Client: The target is a winged helix-turn-helix domain-containing protein from an unclassified Sulfuricurvum: MTPTTKRTGMVQTVLEWLKSGREITALEAARMWDELNLRNKISILRADGWPIHSREEKHNGKVFKVYFLDGCKNA

The starting nanobody is: QVQLVESGGGLAQAGGSLRLSCAASGRTSSITSYAWFRQPPGKEREFVAAGIIKYNVTYYADSVKGRFTISRDNAKNTVYLQMNSLKPEDTAVYYCAALALSKGSSNDYWDYWGQGTQVTVSS

Structure prediction before any mutation:
Amino acid sequence: MTPTTKRTGMVQTVLEWLKSGREITALEAARMWDELNLRNKISILRADGWPIHSREEKHNGKVFKVYFLDGCKNA
Amino acid sequence: QVQLVESGGGLAQAGGSLRLSCAASGRTSSITSYAWFRQPPGKEREFVAAGIIKYNVTYYADSVKGRFTISRDNAKNTVYLQMNSLKPEDTAVYYCAALALSKGSSNDYWDYWGQGTQVTVSS
Repeated sequence: MTPTTKRTGMVQTVLEWLKSGREITALEAARMWDELNLRNKISILRADGWPIHSREEKHNGKVFKVYFLDGCKNA
Repeated sequence: QVQLVESGGGLAQAGGSLRLSCAASGRTSSITSYAWFRQPPGKEREFVAAGIIKYNVTYYADSVKGRFTISRDNAKNTVYLQMNSLKPEDTAVYYCAALALSKGSSNDYWDYWGQGTQVTVSS
């Protein structure tokens, strides 16, 4: 039986950020946490059942994915 | 394939309670999470509550925290929404939704939806 709480470190950091109603991009994860593979952490969370969705935004002519947890919002 | 069927809607007085049920059938073993959404009259559909099966974790929209509780009976493949302290603004069609592992983590939306059940709260 797989332990239900074995997500620690960066995966948990990303999860807590999203649960607080905040959004995240790959650039922000790199800047804030030196996390260069945000997509991998998102994939792990999605596989665990977290309904993390994405949208595209432009900044300075570049297109970025913005990840967020459904049902949470910045307040 | 998964089918979701909601029930338990109806008319309630402000301050009252209702319990909604969402029965899942089909290949339900692939489901990783459940949610309730609602669509008030003339408004866009909005998130109400979700449950993550693997961790038995729930979370709620701010507007329903402390009043609504999502729960699940695994043996019956049924998800519930207990709605207490109902307000007229809770009037909406309530939808059950499910997210399945086999639909992939790259999908940007819930995989399965029920038909909805009407909840009307009078003042």

Where is the site?

Consultant: It centres on the target's Leu45 to Ser54, running from a helix through a loop into a strand, flanked by Leu69 to Lys73 and residues near the N-terminus. Numbering is sequential along each chain, with no antibody scheme. All structures and outcomes here are predictions, with no measured affinities behind them. Each variant is compared with the template, the best design so far.

Client: What does Y59F do in the nanobody's CDR2?

Consultant: Tyr59 has no dependable contacts, since the starting design has no reliable placement on the target. The substitution is a predicted loss. The variant is also unsettled, so contacts cannot explain the result.

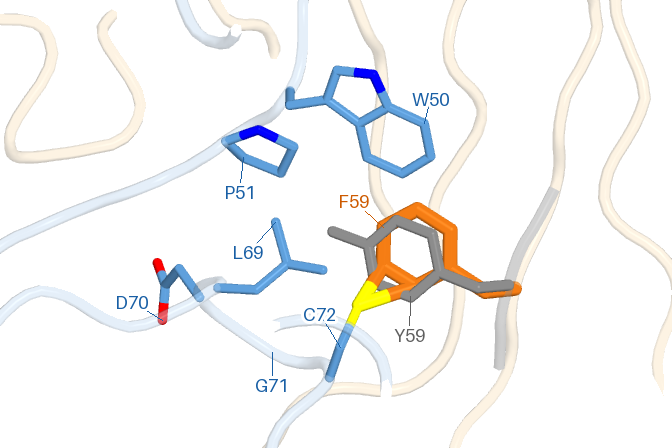
Y59F near target Trp50 and Asp70, with the old side chain gray, the new one orange and target residues blue. Throughout, dashed lines are the polar contacts of just the one model drawn; only those that persist from model to model count as bonds in the text.

Client: And L99I in CDR3?

Consultant: Leu99 likewise has no established partner. The change is predicted to be tolerated. Ile99 rests against the target's Pro51, but without an overall gain the template stays.

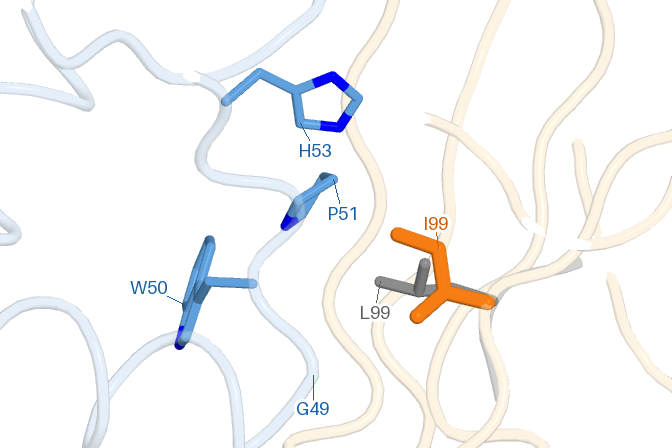
L99I near target Pro51 and His53.

Client: What about T32V in CDR1?

Consultant: Thr32's contacts are also undefined. The modelled interface improves, and this variant becomes the template. Val32 lies against the target's Gly49. Swapping a hydroxyl for a methyl probably suits the exposed backbone there, where burying a polar group could be costly.

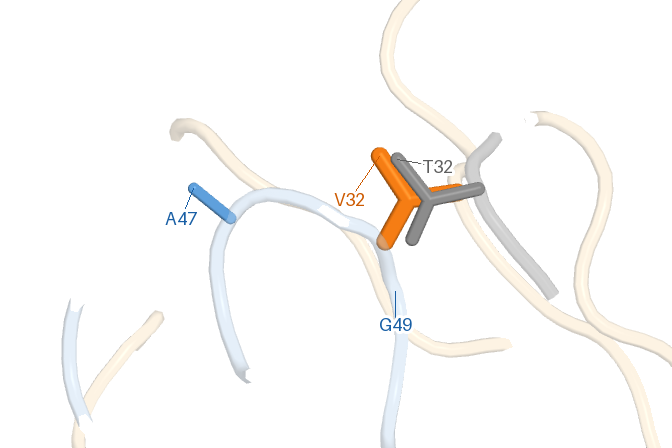
T32V near target Ala47 and Gly49.

Client: How does Y59R fare?

Consultant: In this template, Tyr59 hydrogen-bonds to the backbone of the target's Asp70 and lies against Gly71 and Cys72. The modelled interface deteriorates sharply, leaving no reliable placement. Flexible, charged arginine probably cannot reproduce the fit of a flat ring tipped with a hydroxyl.

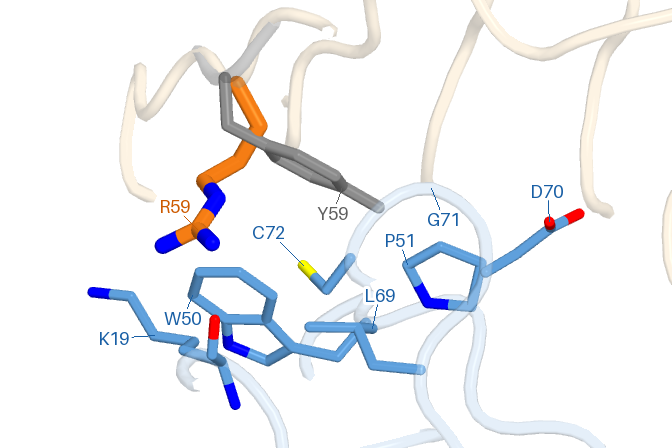
Y59R laid onto the earlier pose, near target Asp70, Gly71 and Cys72.

Client: What happens with N107D in CDR3?

Consultant: Asn107 only grazes the target's Arg46, Ile52 and His53. The prediction is essentially unchanged, and the template stays. Asp107 just brushes Arg46, apparently without turning its charge into a useful salt bridge.

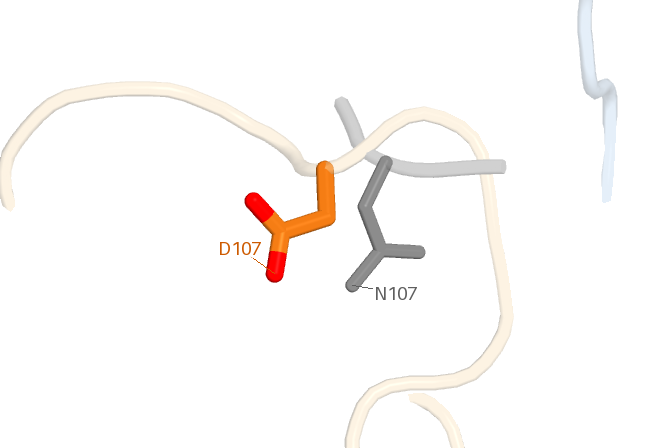
N107D, with no target residue close enough to be drawn.

Client: And W110M?

Consultant: Trp110, in CDR3, sits against the target's Pro51 and hydrogen-bonds to Asp70. Replacing it is predicted to be severely damaging, and the binder's placement becomes uncertain. Methionine has neither the broad ring to cover proline nor the indole NH to donate a hydrogen bond, and either may matter.

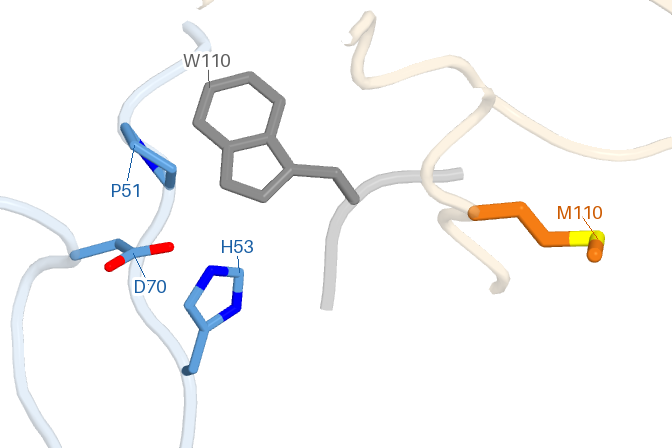
W110M laid onto the earlier pose, near target Pro51 and Asp70.

Client: What does Y55W do in CDR2?

Consultant: Tyr55 leans on the target's Asp48 and hydrogen-bonds to it. The result is a predicted gain, carried into the template. Trp55 retains both interactions and also reaches Thr5, Arg7, Gln12, Leu15, Leu45 and Trp50. The larger ring seems to fill a partly hydrophobic recess while still offering a donor. The binder's Lys54 now touches Thr5, though it also comes near the like-charged Arg7.

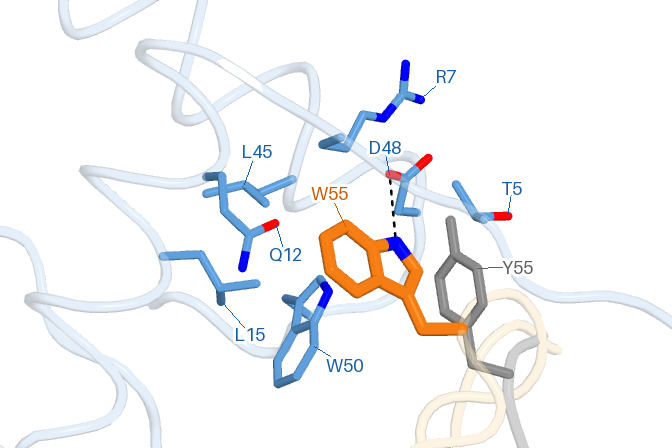
Y55W among target Arg7, Gln12, Leu15, Asp48 and Trp50.

Client: And W55E at the same position?

Consultant: Trp55 starts with that spread of contacts and its bond to Asp48. Here the modelled interface deteriorates, so tryptophan stays. Glu55 keeps packing only against the target's Trp50 and brings a negative charge close to Asp48. Lost burial and repulsion probably both contribute.

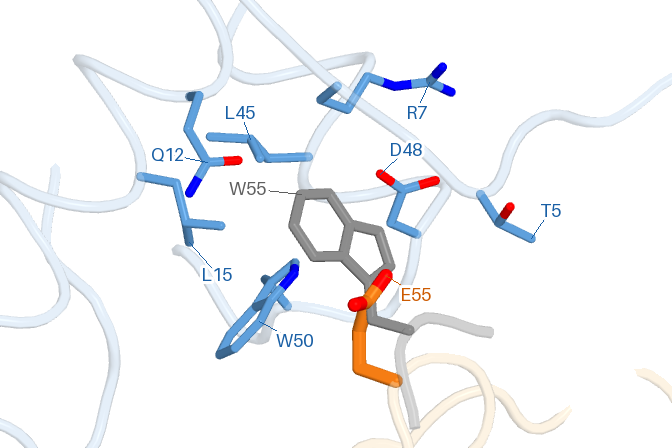
W55E near target Leu15, Asp48 and Trp50.

Client: What about Y109R in CDR3?

Consultant: Tyr109 makes only glancing contact with the target's His53. The substitution is predicted to be advantageous and joins the template. Arg109 touches His53 just as lightly, so the contacts do not explain the gain.

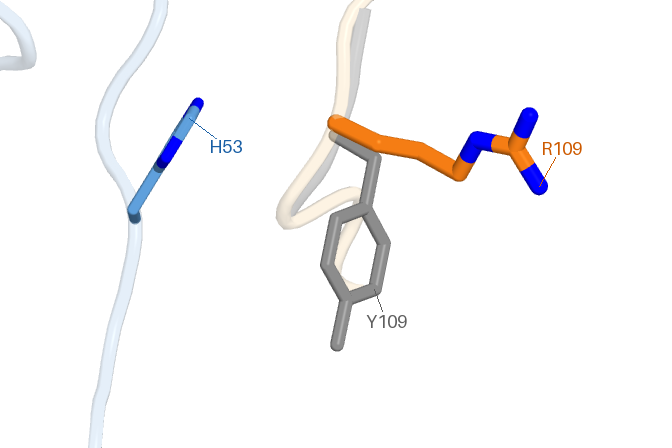
Y109R beside target His53.

Client: How does L101N fare?

Consultant: Leu101, also in CDR3, brushes the target's Ala47. The variant shows a predicted loss and is set aside. Asn101 finds no lasting partner, and the binder's Trp55 loses touch with the target's Leu15. Leucine may support the surrounding loops more than its light contact suggests.

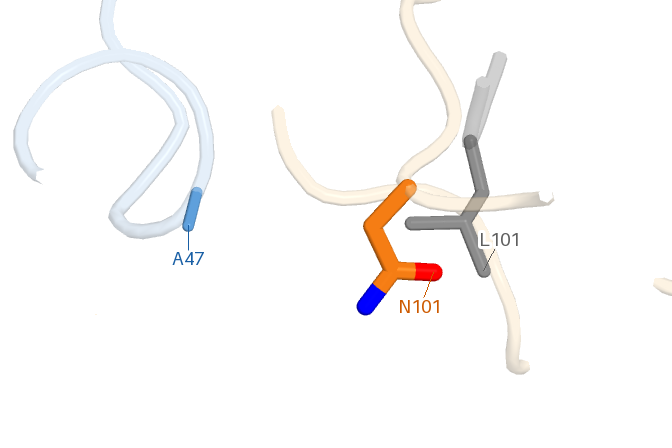
L101N beside target Ala47.

Client: And D108G in that loop?

Consultant: Asp108 forms a salt bridge with the target's Arg46 and hydrogen-bonds to Ser54, including its backbone. The modelled interface improves, giving a new template. Gly108 hydrogen-bonds through its own backbone to His53, and its neighbours engage: Ser106 settles against Arg46, the Asn107 backbone bonds to Arg46, and Arg109 bonds to the backbone of Ser54. Glycine's small size and flexibility probably let the loop fit along the target's strand, outweighing the lost salt bridge.

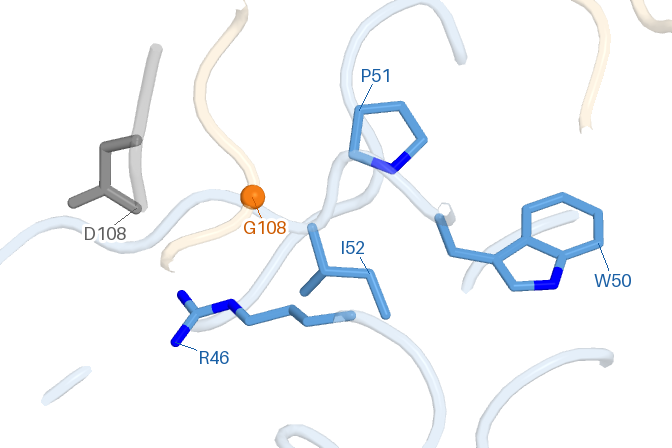
D108G with the old binder laid onto the new pose, near target Arg46 and Ile52.

Client: What does I52L do in CDR2?

Consultant: The binder's Ile52 lies against the target's Gly49 and Trp50. The outcome is a large predicted loss, so isoleucine stays. Leu52 touches the same residues, but the binder's Trp55 loses its packing with Leu15 and Trp50 and its hydrogen bond to Asp48. Moving the side chain's branch point may disturb how the loop presents Trp55.

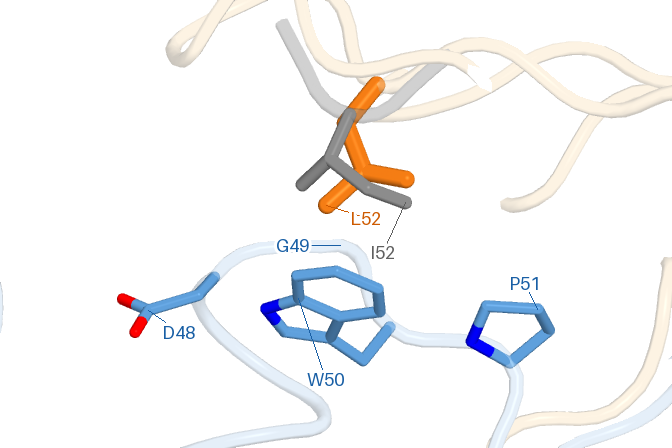
I52L near target Gly49 and Trp50.

Client: What about Y59K?

Consultant: Tyr59 now contacts the target's Trp50, Leu69, Gly71 and Cys72, and still bonds to the Asp70 backbone. Lysine is predicted to be highly damaging, with no dependable binding position left. It can donate hydrogen bonds, but its thin, charged chain probably covers this surface poorly.

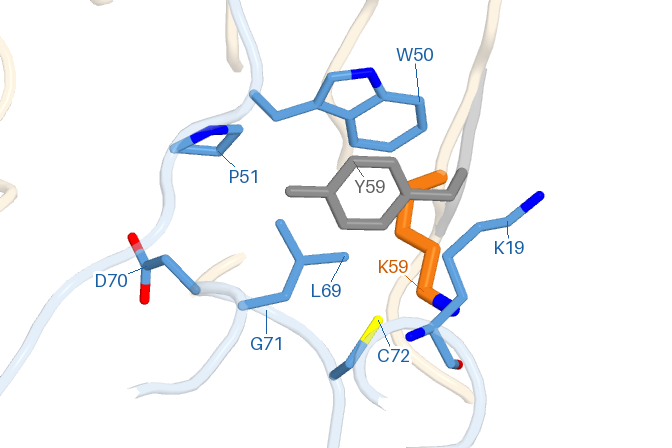
Y59K laid onto the earlier pose, near target Trp50, Leu69 and Asp70.

Client: And S106N in CDR3?

Consultant: Ser106 rests on the target's Arg46. The modelled interface holds roughly level, and the template stays. Asn106 only skims Arg46 and Ala47, while the binder's Leu99 loses contact with Pro51. Those shifts apparently cost little.

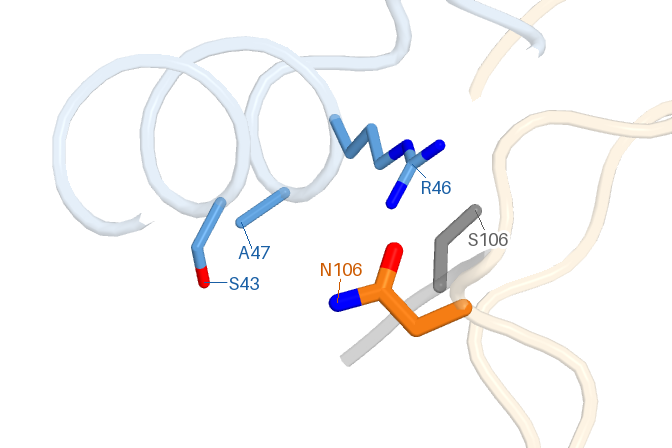
S106N near target Arg46 and Ala47.

Client: How does V32P fare?

Consultant: Val32 sits against the target's Gly49. Proline is predicted to be tolerated, though it is not carried forward. It keeps that contact, consistent with a compact nonpolar residue sufficing here. Elsewhere, the binder's Asn56 gains contact with Thr2, while Lys54 stops packing against Asp48 and Arg109 loses its bond to Ser54.

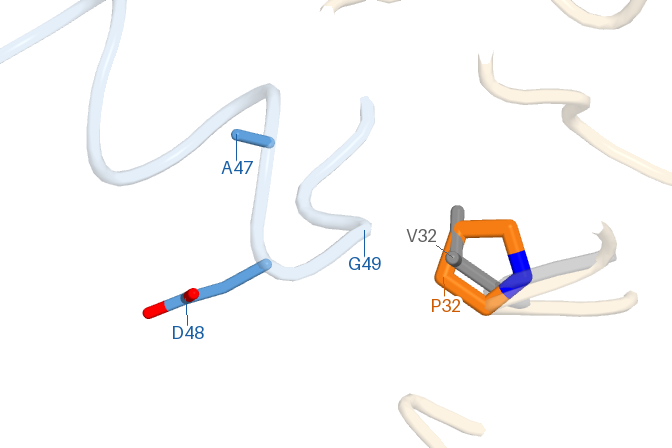
V32P near target Asp48 and Gly49.

Client: What happens with I52V?

Consultant: Ile52 contacts the target's Gly49 and Trp50. There is no appreciable predicted change, so the template stands. Val52 keeps both contacts. Valine and isoleucine branch at the beta carbon and leucine does not, which suggests that shape matters more than size here.

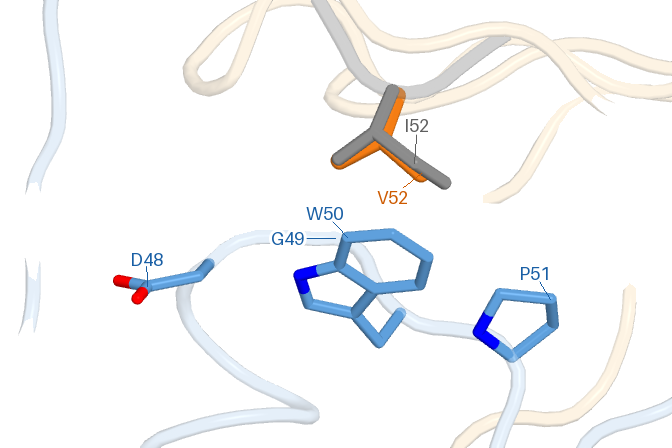
I52V near target Gly49 and Trp50.

Client: And Y59I?

Consultant: Tyr59 spans the target's Trp50 and its Leu69 to Cys72 segment. The modelled interface deteriorates greatly, and the variant has no trustworthy placement. Hydrophobicity alone seems insufficient, as isoleucine lacks tyrosine's reach, flat face and hydroxyl.

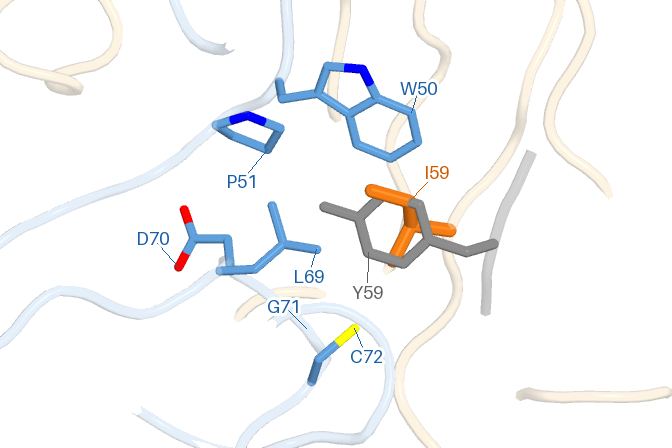
Y59I near target Trp50, Leu69 and Cys72.

Client: What about V57Q in CDR2?

Consultant: Val57 leans against the target's Trp50. The substitution comes out neutral in the prediction and is not adopted. Gln57 keeps that contact and adds a hydrogen bond to Lys19, which may be too exposed to water to contribute much.

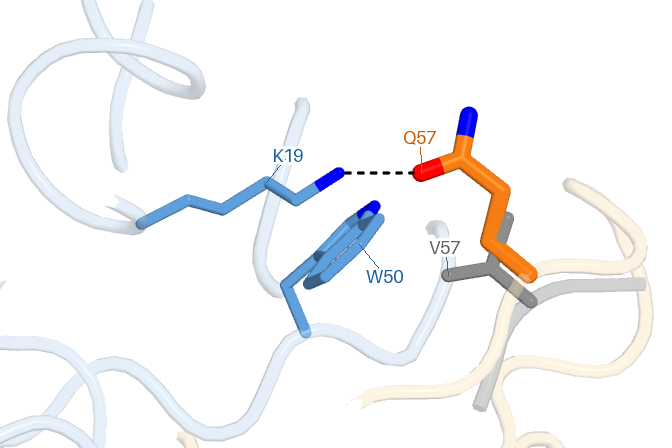
V57Q near target Lys19 and Trp50.

Client: And Y59N?

Consultant: Tyr59 supplies its ring contacts and the bond to the target's Asp70 backbone. A large predicted loss follows, again with no settled placement. Asparagine is polar but probably too short to do either job. Since phenylalanine also fell short in the starting design, both ring and hydroxyl appear to matter.

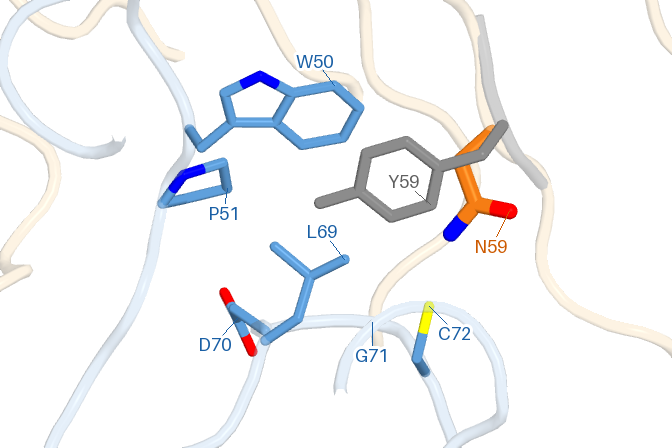
Y59N laid onto the earlier pose, near target Trp50, Asp70 and Gly71.

Client: Which design is best overall?

Consultant: The one carrying T32V/Y55W/D108G/Y109R. It is predicted to be far better than the start and has a confidently modelled interface. Its sequence is: QVQLVESGGGLAQAGGSLRLSCAASGRTSSIVSYAWFRQPPGKEREFVAAGIIKWNVTYYADSVKGRFTISRDNAKNTVYLQMNSLKPEDTAVYYCAALALSKGSSNGRWDYWGQGTQVTVSS

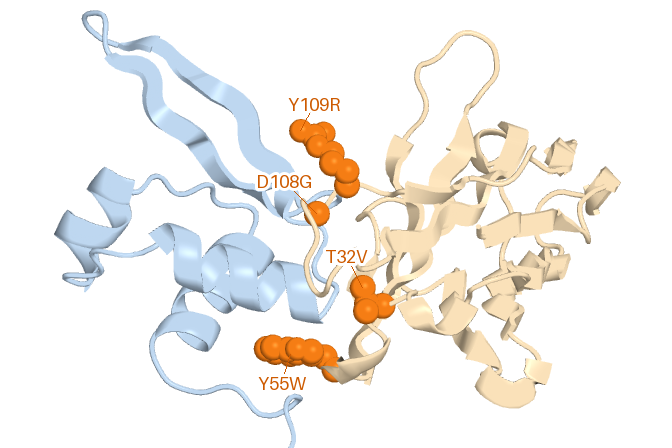
The whole final complex, with the target pale blue, the binder pale orange and side chains that differ from the start as orange spheres.

Client: So what does this target want from a binder?

Consultant: The predictions favor three aromatic anchors that each also form a hydrogen bond. The binder's Trp55 fills the recess by Leu15 and Trp50 and bonds to Asp48. Tyr59 covers Trp50 and the Leu69 to Cys72 segment, bonding to the Asp70 backbone. Trp110 covers Pro51 and bonds to Asp70.

Around them, the predictions favor a beta-branched residue at binder position 52, valine or proline at 32 against the target's Gly49, and leucine at 101. In CDR3, Gly108 and Arg109 suit the stretch that meets the target's His53 and Ser54. Binder positions 57, 99, 106 and 107 accept the alternatives tried with little predicted effect.

They argue against nonaromatic replacements for the anchors, removing the Tyr59 hydroxyl, negative charge at 55 beside the target's Asp48, leucine at 52 and asparagine at 101. Even a salt bridge can be worth giving up when the loop is modelled to fit better without it.